The target is a group-specific protein from Bacillus. Its site combines a basic helix face with neighboring strands and loops that carry exposed hydrophobic side chains.

Target sequence: MQEYYFQTIEREERFFIYKNRDEYKEHRKVMESDGFEIKRNMRIEEKVNDLQELRDKYGDIEVHESEDLMGVKGTYFYRVGYYRERLVKKSATL

Starting minibinder, 94 residues: QVTFKRLRNYLLRKFEDITDDKETAKKSAEFIADMIMNKGIIKEGEKKSNARAKAEIVASESQKAVGVKLSKNDEKNLIELLSDIIKLIISLRQ

Computed backbone of the complex, before any changes:
């Protein structure tokens, strides 16, 4: 058995809860300027399960009403995950 | 049940989260909803395994038709979102 290649990749993930949509849009520009990308499929909004718990933990979070694809109404807030990767080292092993 | 109106309104909210151009967001949401619901992209008996390929076609055609170029990250996230939506529609038809 012979190793012919390896590489080491650093992955940095950062997760934010935003006060509102405007804070999200402004901060996204900052994150993108630092080389971050949104993690998945425009998952920028999250459904609120317990509004009091959310506000107790994260403070003054603005929520909004929306519908999903099935017409089910829910209360939502802005939660966004970002990532970036870089190659830290690699080798060419013959 | 996923309808044209529900899909269009859902997509409009998603596009409004990534662009400040309201007209572009409206045109994109309407074009994509029409392609998915009215133009036969999802054929009878469609397999969920085909959803990503269909999503790629829809994303590419919408950018051409509306005259918009999404960033690489936004296009990737749109394709993933559309793939999930197409899988859901396939599931509901079975």

The binder docks through helices 1 and 4, reaching from target Arg21 and Lys25 past Met42 to Leu69 and Met70. All structures here are computed, and effects on binding are estimated from those models rather than measured.

## Design 1

Binder Ile18, in helix 1 against target Arg28 and Met42, changes to Arg. Predicted binding holds about steady, so the starting design remains the current lead. Arg18 meets target Ile44 and hydrogen-bonds to Arg28 through its backbone. Contacts gained and lost elsewhere may cancel out.

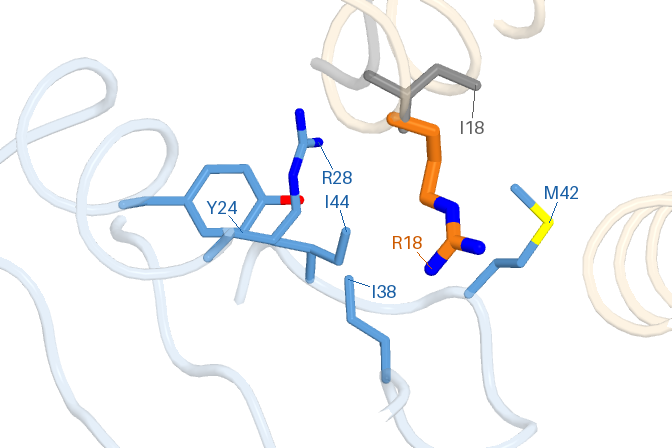
Ile18 to Arg near target Arg28, Met42 and Ile44, with the old side chain gray, the new one orange and target residues blue. Each close-up shows one of several predicted models, with close polar atoms joined by dashes; the text counts only contacts that most of the models share.

## Design 2

The changes are Gln1 to Asn and Asp17 to Lys. Gln1 grazes target Leu69 and Met70; Asp17, in helix 1, pairs with target Arg21 but lies near the like-charged Glu45. The pair is predicted to impair binding and is dropped. Lys17 bridges to target Glu45 but loses Arg21, perhaps trading one charge mismatch for another.

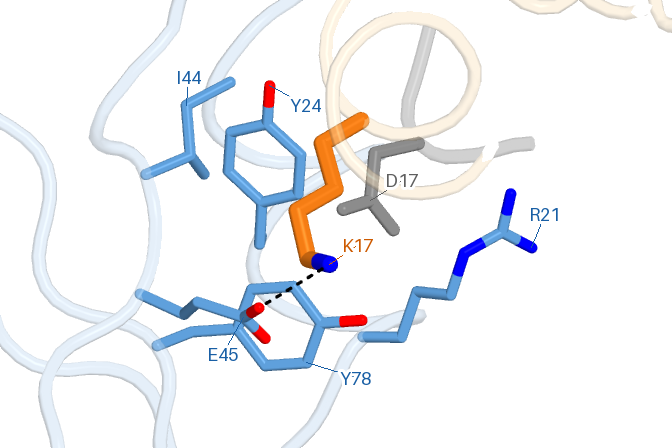
Asp17 to Lys beside target Arg21, Glu45 and Tyr78.

## Design 3

Glu16, whose backbone bonds to target Arg21 and Lys25, changes to Asn. Leu81, in helix 4 and brushing target Asn41 and Met42, changes to Val. Little difference in binding is predicted, and neither is kept. Val81 reaches target Arg43, possibly offsetting lost backbone bonds to Lys25.

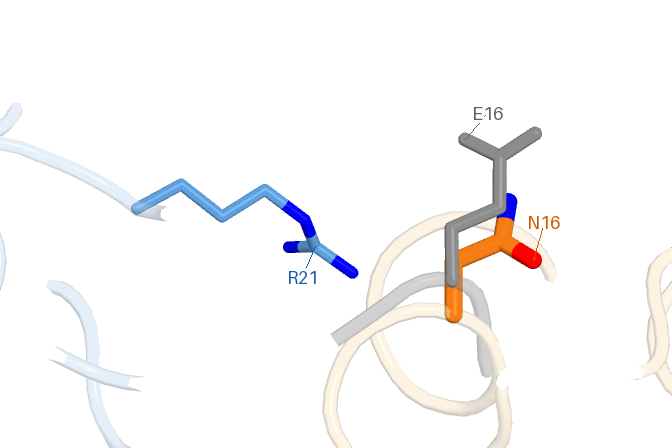
Glu16 to Asn beside target Arg21.

## Design 4

Asp17, between target Arg21 and Glu45, changes to Asn. This is predicted to improve binding and becomes the current lead. Asn17 hydrogen-bonds to both and still rests on target Ile44. The neutral amide probably removes repulsion from the glutamate while retaining a link to the arginine.

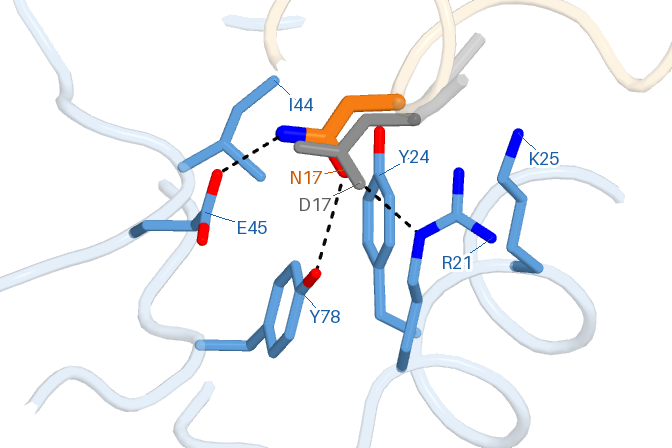
Asp17 to Asn among target Arg21, Ile44 and Glu45.

## Design 5

Gln1 to Phe, at the fringe of target Leu69 and Met70, accompanies Arg13 to Gln in helix 1. Arg13 pairs with target Glu45 and bonds to Ser66. Predicted binding is similar, so the lead stands. Gln13 keeps the serine bond, and binder Lys14 takes over the salt bridge, which may compensate.

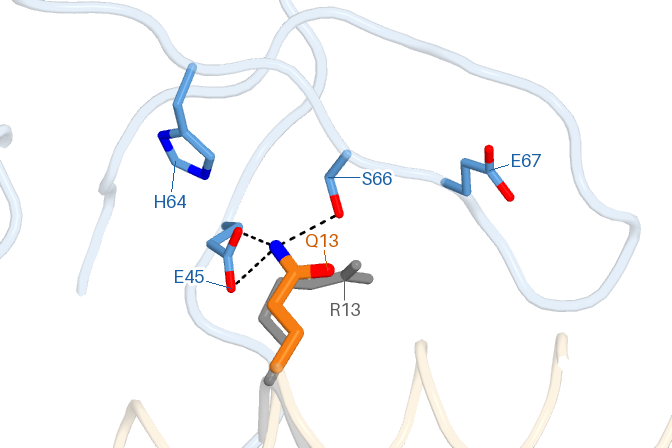
Arg13 to Gln near target Glu45 and Ser66.

## Design 6

Ile18, now resting on target Arg28, changes to Val, and Gly67, a loop residue without a stable target partner, changes to Lys. Binding is predicted to stay level, and both are set aside. Val18 shifts to target Asn41 and Met42, apparently an even exchange, while Lys67 finds no partner.

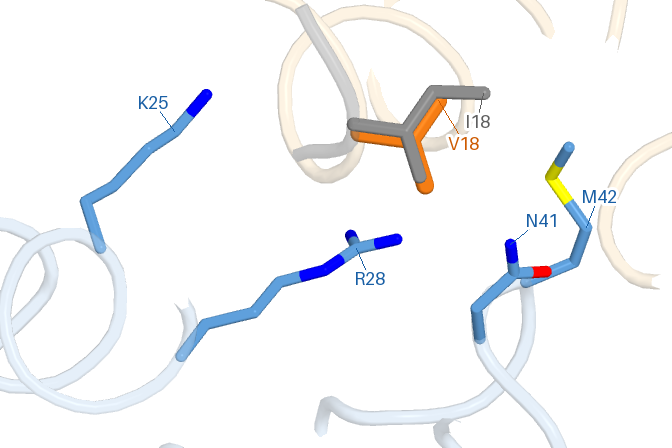
Ile18 to Val near target Arg28, Asn41 and Met42.

## Design 7

Tyr10 to Ile alters a helix 1 contact with target Leu69, and Asn17 to Asp replaces the amide linking target Arg21 and Glu45. Together they are predicted to diminish binding sharply and are discarded. Ile10 still touches target Leu69 and adds Asp68. Asp17 loses the bond to target Glu45, a likely cost, though removing the aromatic ring may also matter.

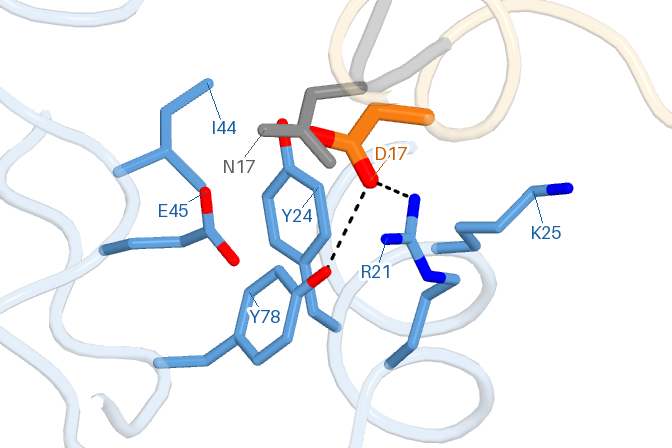
Asn17 to Asp beside target Arg21, Glu45 and Tyr78.

## Design 8

Arg6, in helix 1 against target Met70 and Gly71, changes to Lys, while the bridging Asn17 changes to Glu. The lead stays, as this design is predicted to impair binding. Lys6 preserves the old contacts. Glu17 pairs with target Arg21 but returns negative charge beside Glu45, the likelier cause.

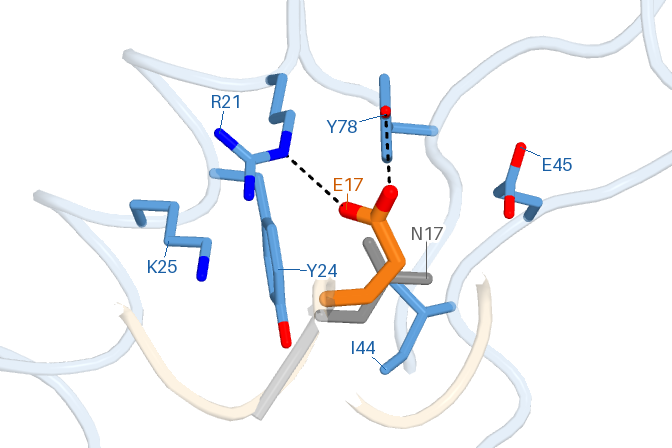
Asn17 to Glu beside target Arg21, Glu45 and Tyr78.

## Design 9

Asn77, in helix 4 and just skimming target Ile38, Lys39 and Arg40, changes to Glu. Predicted binding hardly moves, and the change is not kept. The longer side chain reaches target Arg40 and Met42, seemingly too little to matter here.

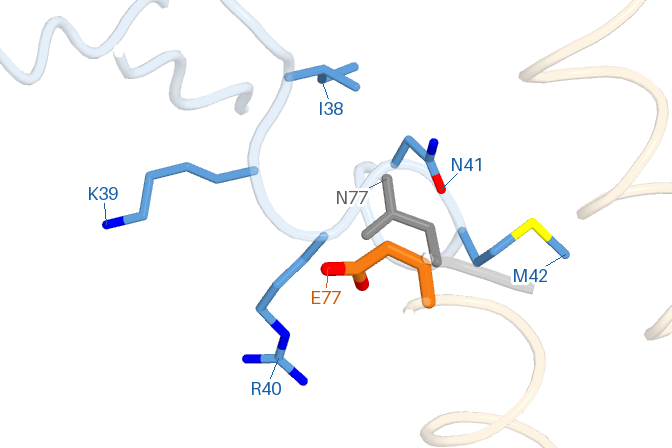
Asn77 to Glu near target Arg40, Asn41 and Met42.

## Design 10

Asn17 to Ser shortens the residue linking target Arg21 and Glu45, and Asn77 to Arg lengthens a loosely engaged one. The combination is predicted to impair binding severely and is dropped. Arg77 gains target Glu37, Met42 and Tyr83, but Ser17 loses both bridging bonds, probably for lack of reach. Either change could contribute.

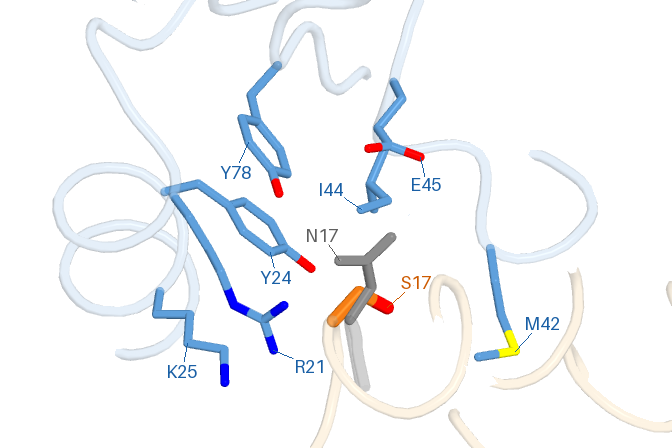
Asn17 to Ser among target Arg21, Ile44 and Glu45.

## Design 11

This design combines Tyr10 to Leu with Asn73 to Arg and Ile85 to Lys in helix 4. Tyr10 and Ile85 both lean on target Leu69; Asn73 grazes target Glu37, Ile38 and Tyr83. The set is predicted to diminish binding, so the lead holds. Arg73 gains a salt bridge to target Glu32. Leu10 and Lys85 still touch target Leu69, but a smaller side chain and a charged one may cover it less well.

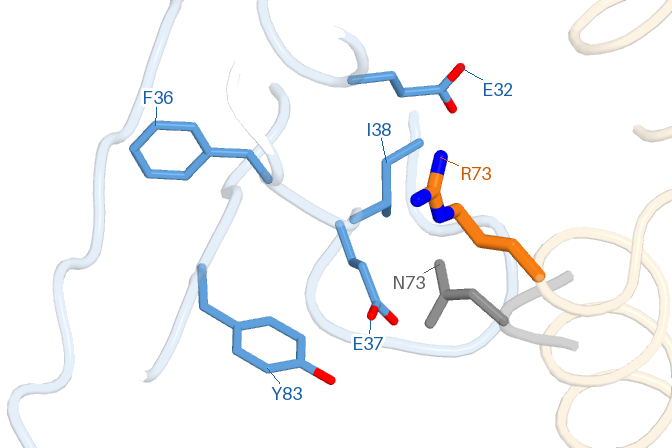
Asn73 to Arg near target Glu32 and Glu37.

## Design 12

Asn17, bonded to target Arg21 and Glu45, changes to Ile, and the peripheral Asn73 again changes to Arg. This is predicted to impair binding, and neither is retained. Arg73 pairs with target Glu37. Ile17 nestles against target Tyr24, Ile44, Glu45 and Tyr78, but nonpolar packing probably cannot replace the amide's hydrogen bonds.

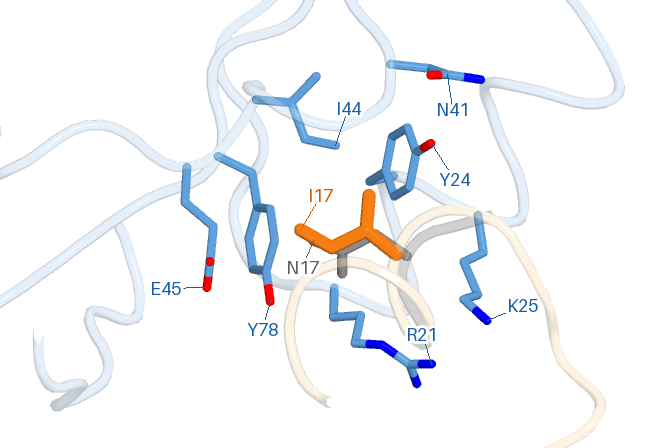
Asn17 to Ile among target Tyr24, Ile44, Glu45 and Tyr78.

## Design 13

Glu16, bonded through its backbone to target Arg21 and Lys25, changes to Lys. The charge reversal leaves predicted binding much the same, and the lead stands. Both bonds persist, presumably because they do not need the side chain.

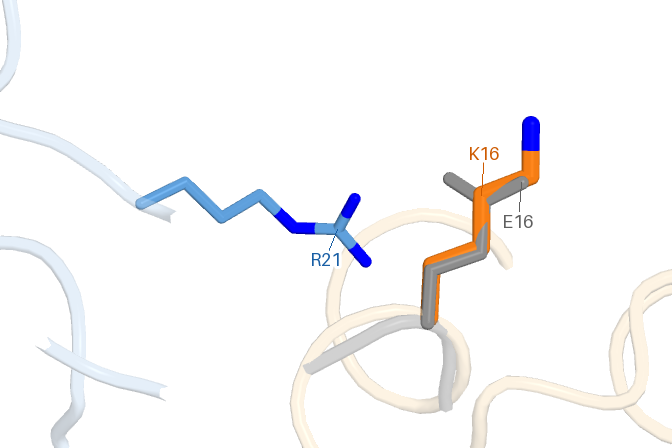
Glu16 to Lys beside target Arg21.

## Design 14

Ile18 to Val and Asn77 to Glu now come together. Ile18 rests on target Arg28, and Asn77 skims target Ile38 through Arg40. The pair is predicted to boost binding and becomes the current lead. Both new residues contact target Asn41 and Met42, whose backbones also hydrogen-bond to binder Glu77. Neither change brought a gain in its earlier design, so they may cooperate in seating this loop.

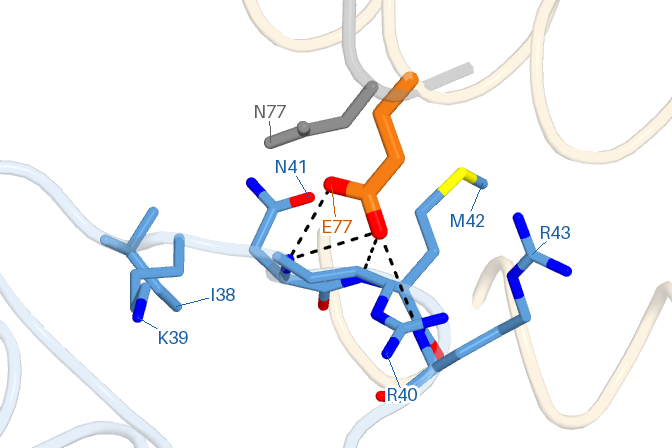
Asn77 to Glu against target Arg40, Asn41 and Met42.

## Design 15

The changes are Gln1 to Leu, Asn17 to Ile and Val18 to Ser. Gln1 is marginal, Asn17 now bonds to target Arg21 and the Met42 backbone, and Val18 lies on target Asn41 and Met42. They are predicted to diminish binding greatly and are discarded. Leu1 stays marginal, while binder positions 14, 17 and 18 all lose target Met42, suggesting a loosened hold on that loop.

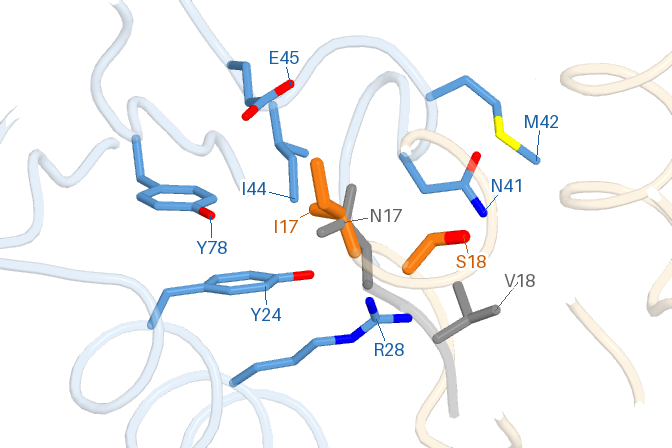
Asn17 to Ile and Val18 to Ser near target Arg28, Met42 and Ile44.

## Design 16

Ser83, in helix 4 with no lasting target contact, changes to Ala. No appreciable effect on binding is predicted, and the lead remains. Ala83 is equally uninvolved, which likely explains the result.

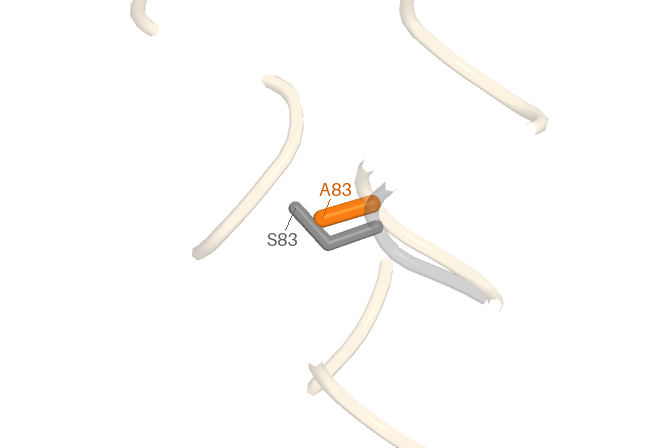
Ser83 to Ala, with no target residue close enough to show.

## Design 17

Helix 1 receives Arg6 to Ala, Arg8 to Lys and Arg13 to Gln. Arg6 and Arg13 bond to the backbones of target Met70 and Glu67, respectively; Arg8 has no stable partner. The trio is predicted to improve binding and becomes the current lead. Ala6 loses the bond but still touches target Met70, and Lys8 stays uninvolved. Gln13 bonds to target Ser66 and, through its backbone, Arg21, while binder Asn17 regains target Glu45. This polar network may explain the gain, but no single change can be credited.

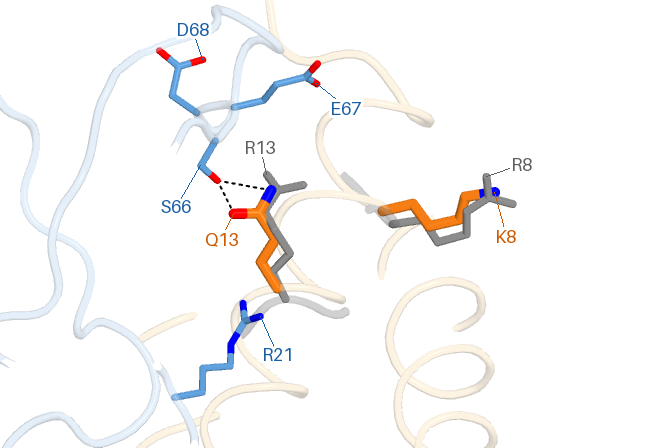
Arg13 to Gln and Arg8 to Lys, with target Arg21, Ser66 and Glu67.

## What the predictions favor

Design 17 is the best overall, with predicted binding far above the start. It carries Arg6 to Ala, Arg8 to Lys, Arg13 to Gln, Asp17 to Asn, Ile18 to Val and Asn77 to Glu.

Final sequence: QVTFKALKNYLLQKFENVTDDKETAKKSAEFIADMIMNKGIIKEGEKKSNARAKAEIVASESQKAVGVKLSKNDEKELIELLSDIIKLIISLRQ

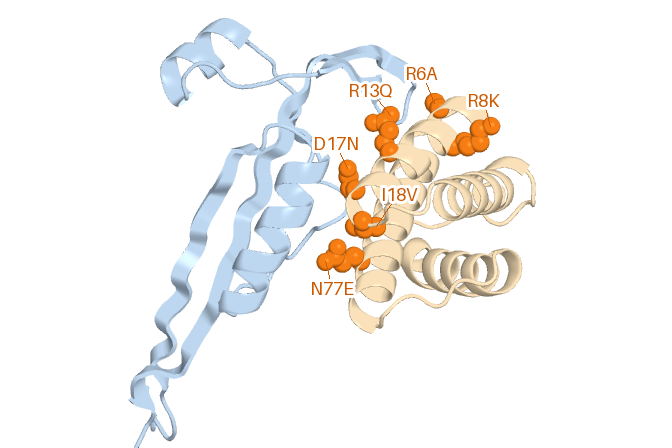
The final complex, with the target pale blue, the binder pale orange and changed side chains as orange spheres.

The clearest preference is for Asn at binder position 17, a neutral amide able to bond to both target Arg21 and Glu45. Around target Asn41 and Met42, the predictions favor compact, hydrophobic Val18 together with Glu77, which reaches the loop's backbone. Binder Ala6, Lys8 and Gln13 are favored as a set.

In the final model, binder Leu7, Tyr10, Ile85 and Leu88 give target Leu69 hydrophobic cover, while acidic Asp20 and Asp84 pair with target Lys25 and Arg43. Binder positions 1, 16, 67 and 83 appear tolerant.

The predictions argue against charged, hydrophobic or shorter residues at position 17. Less certainly, since these changes come only in combinations, they also disfavor Ser at 18, Lys at 85 and loss of the aromatic ring at 10.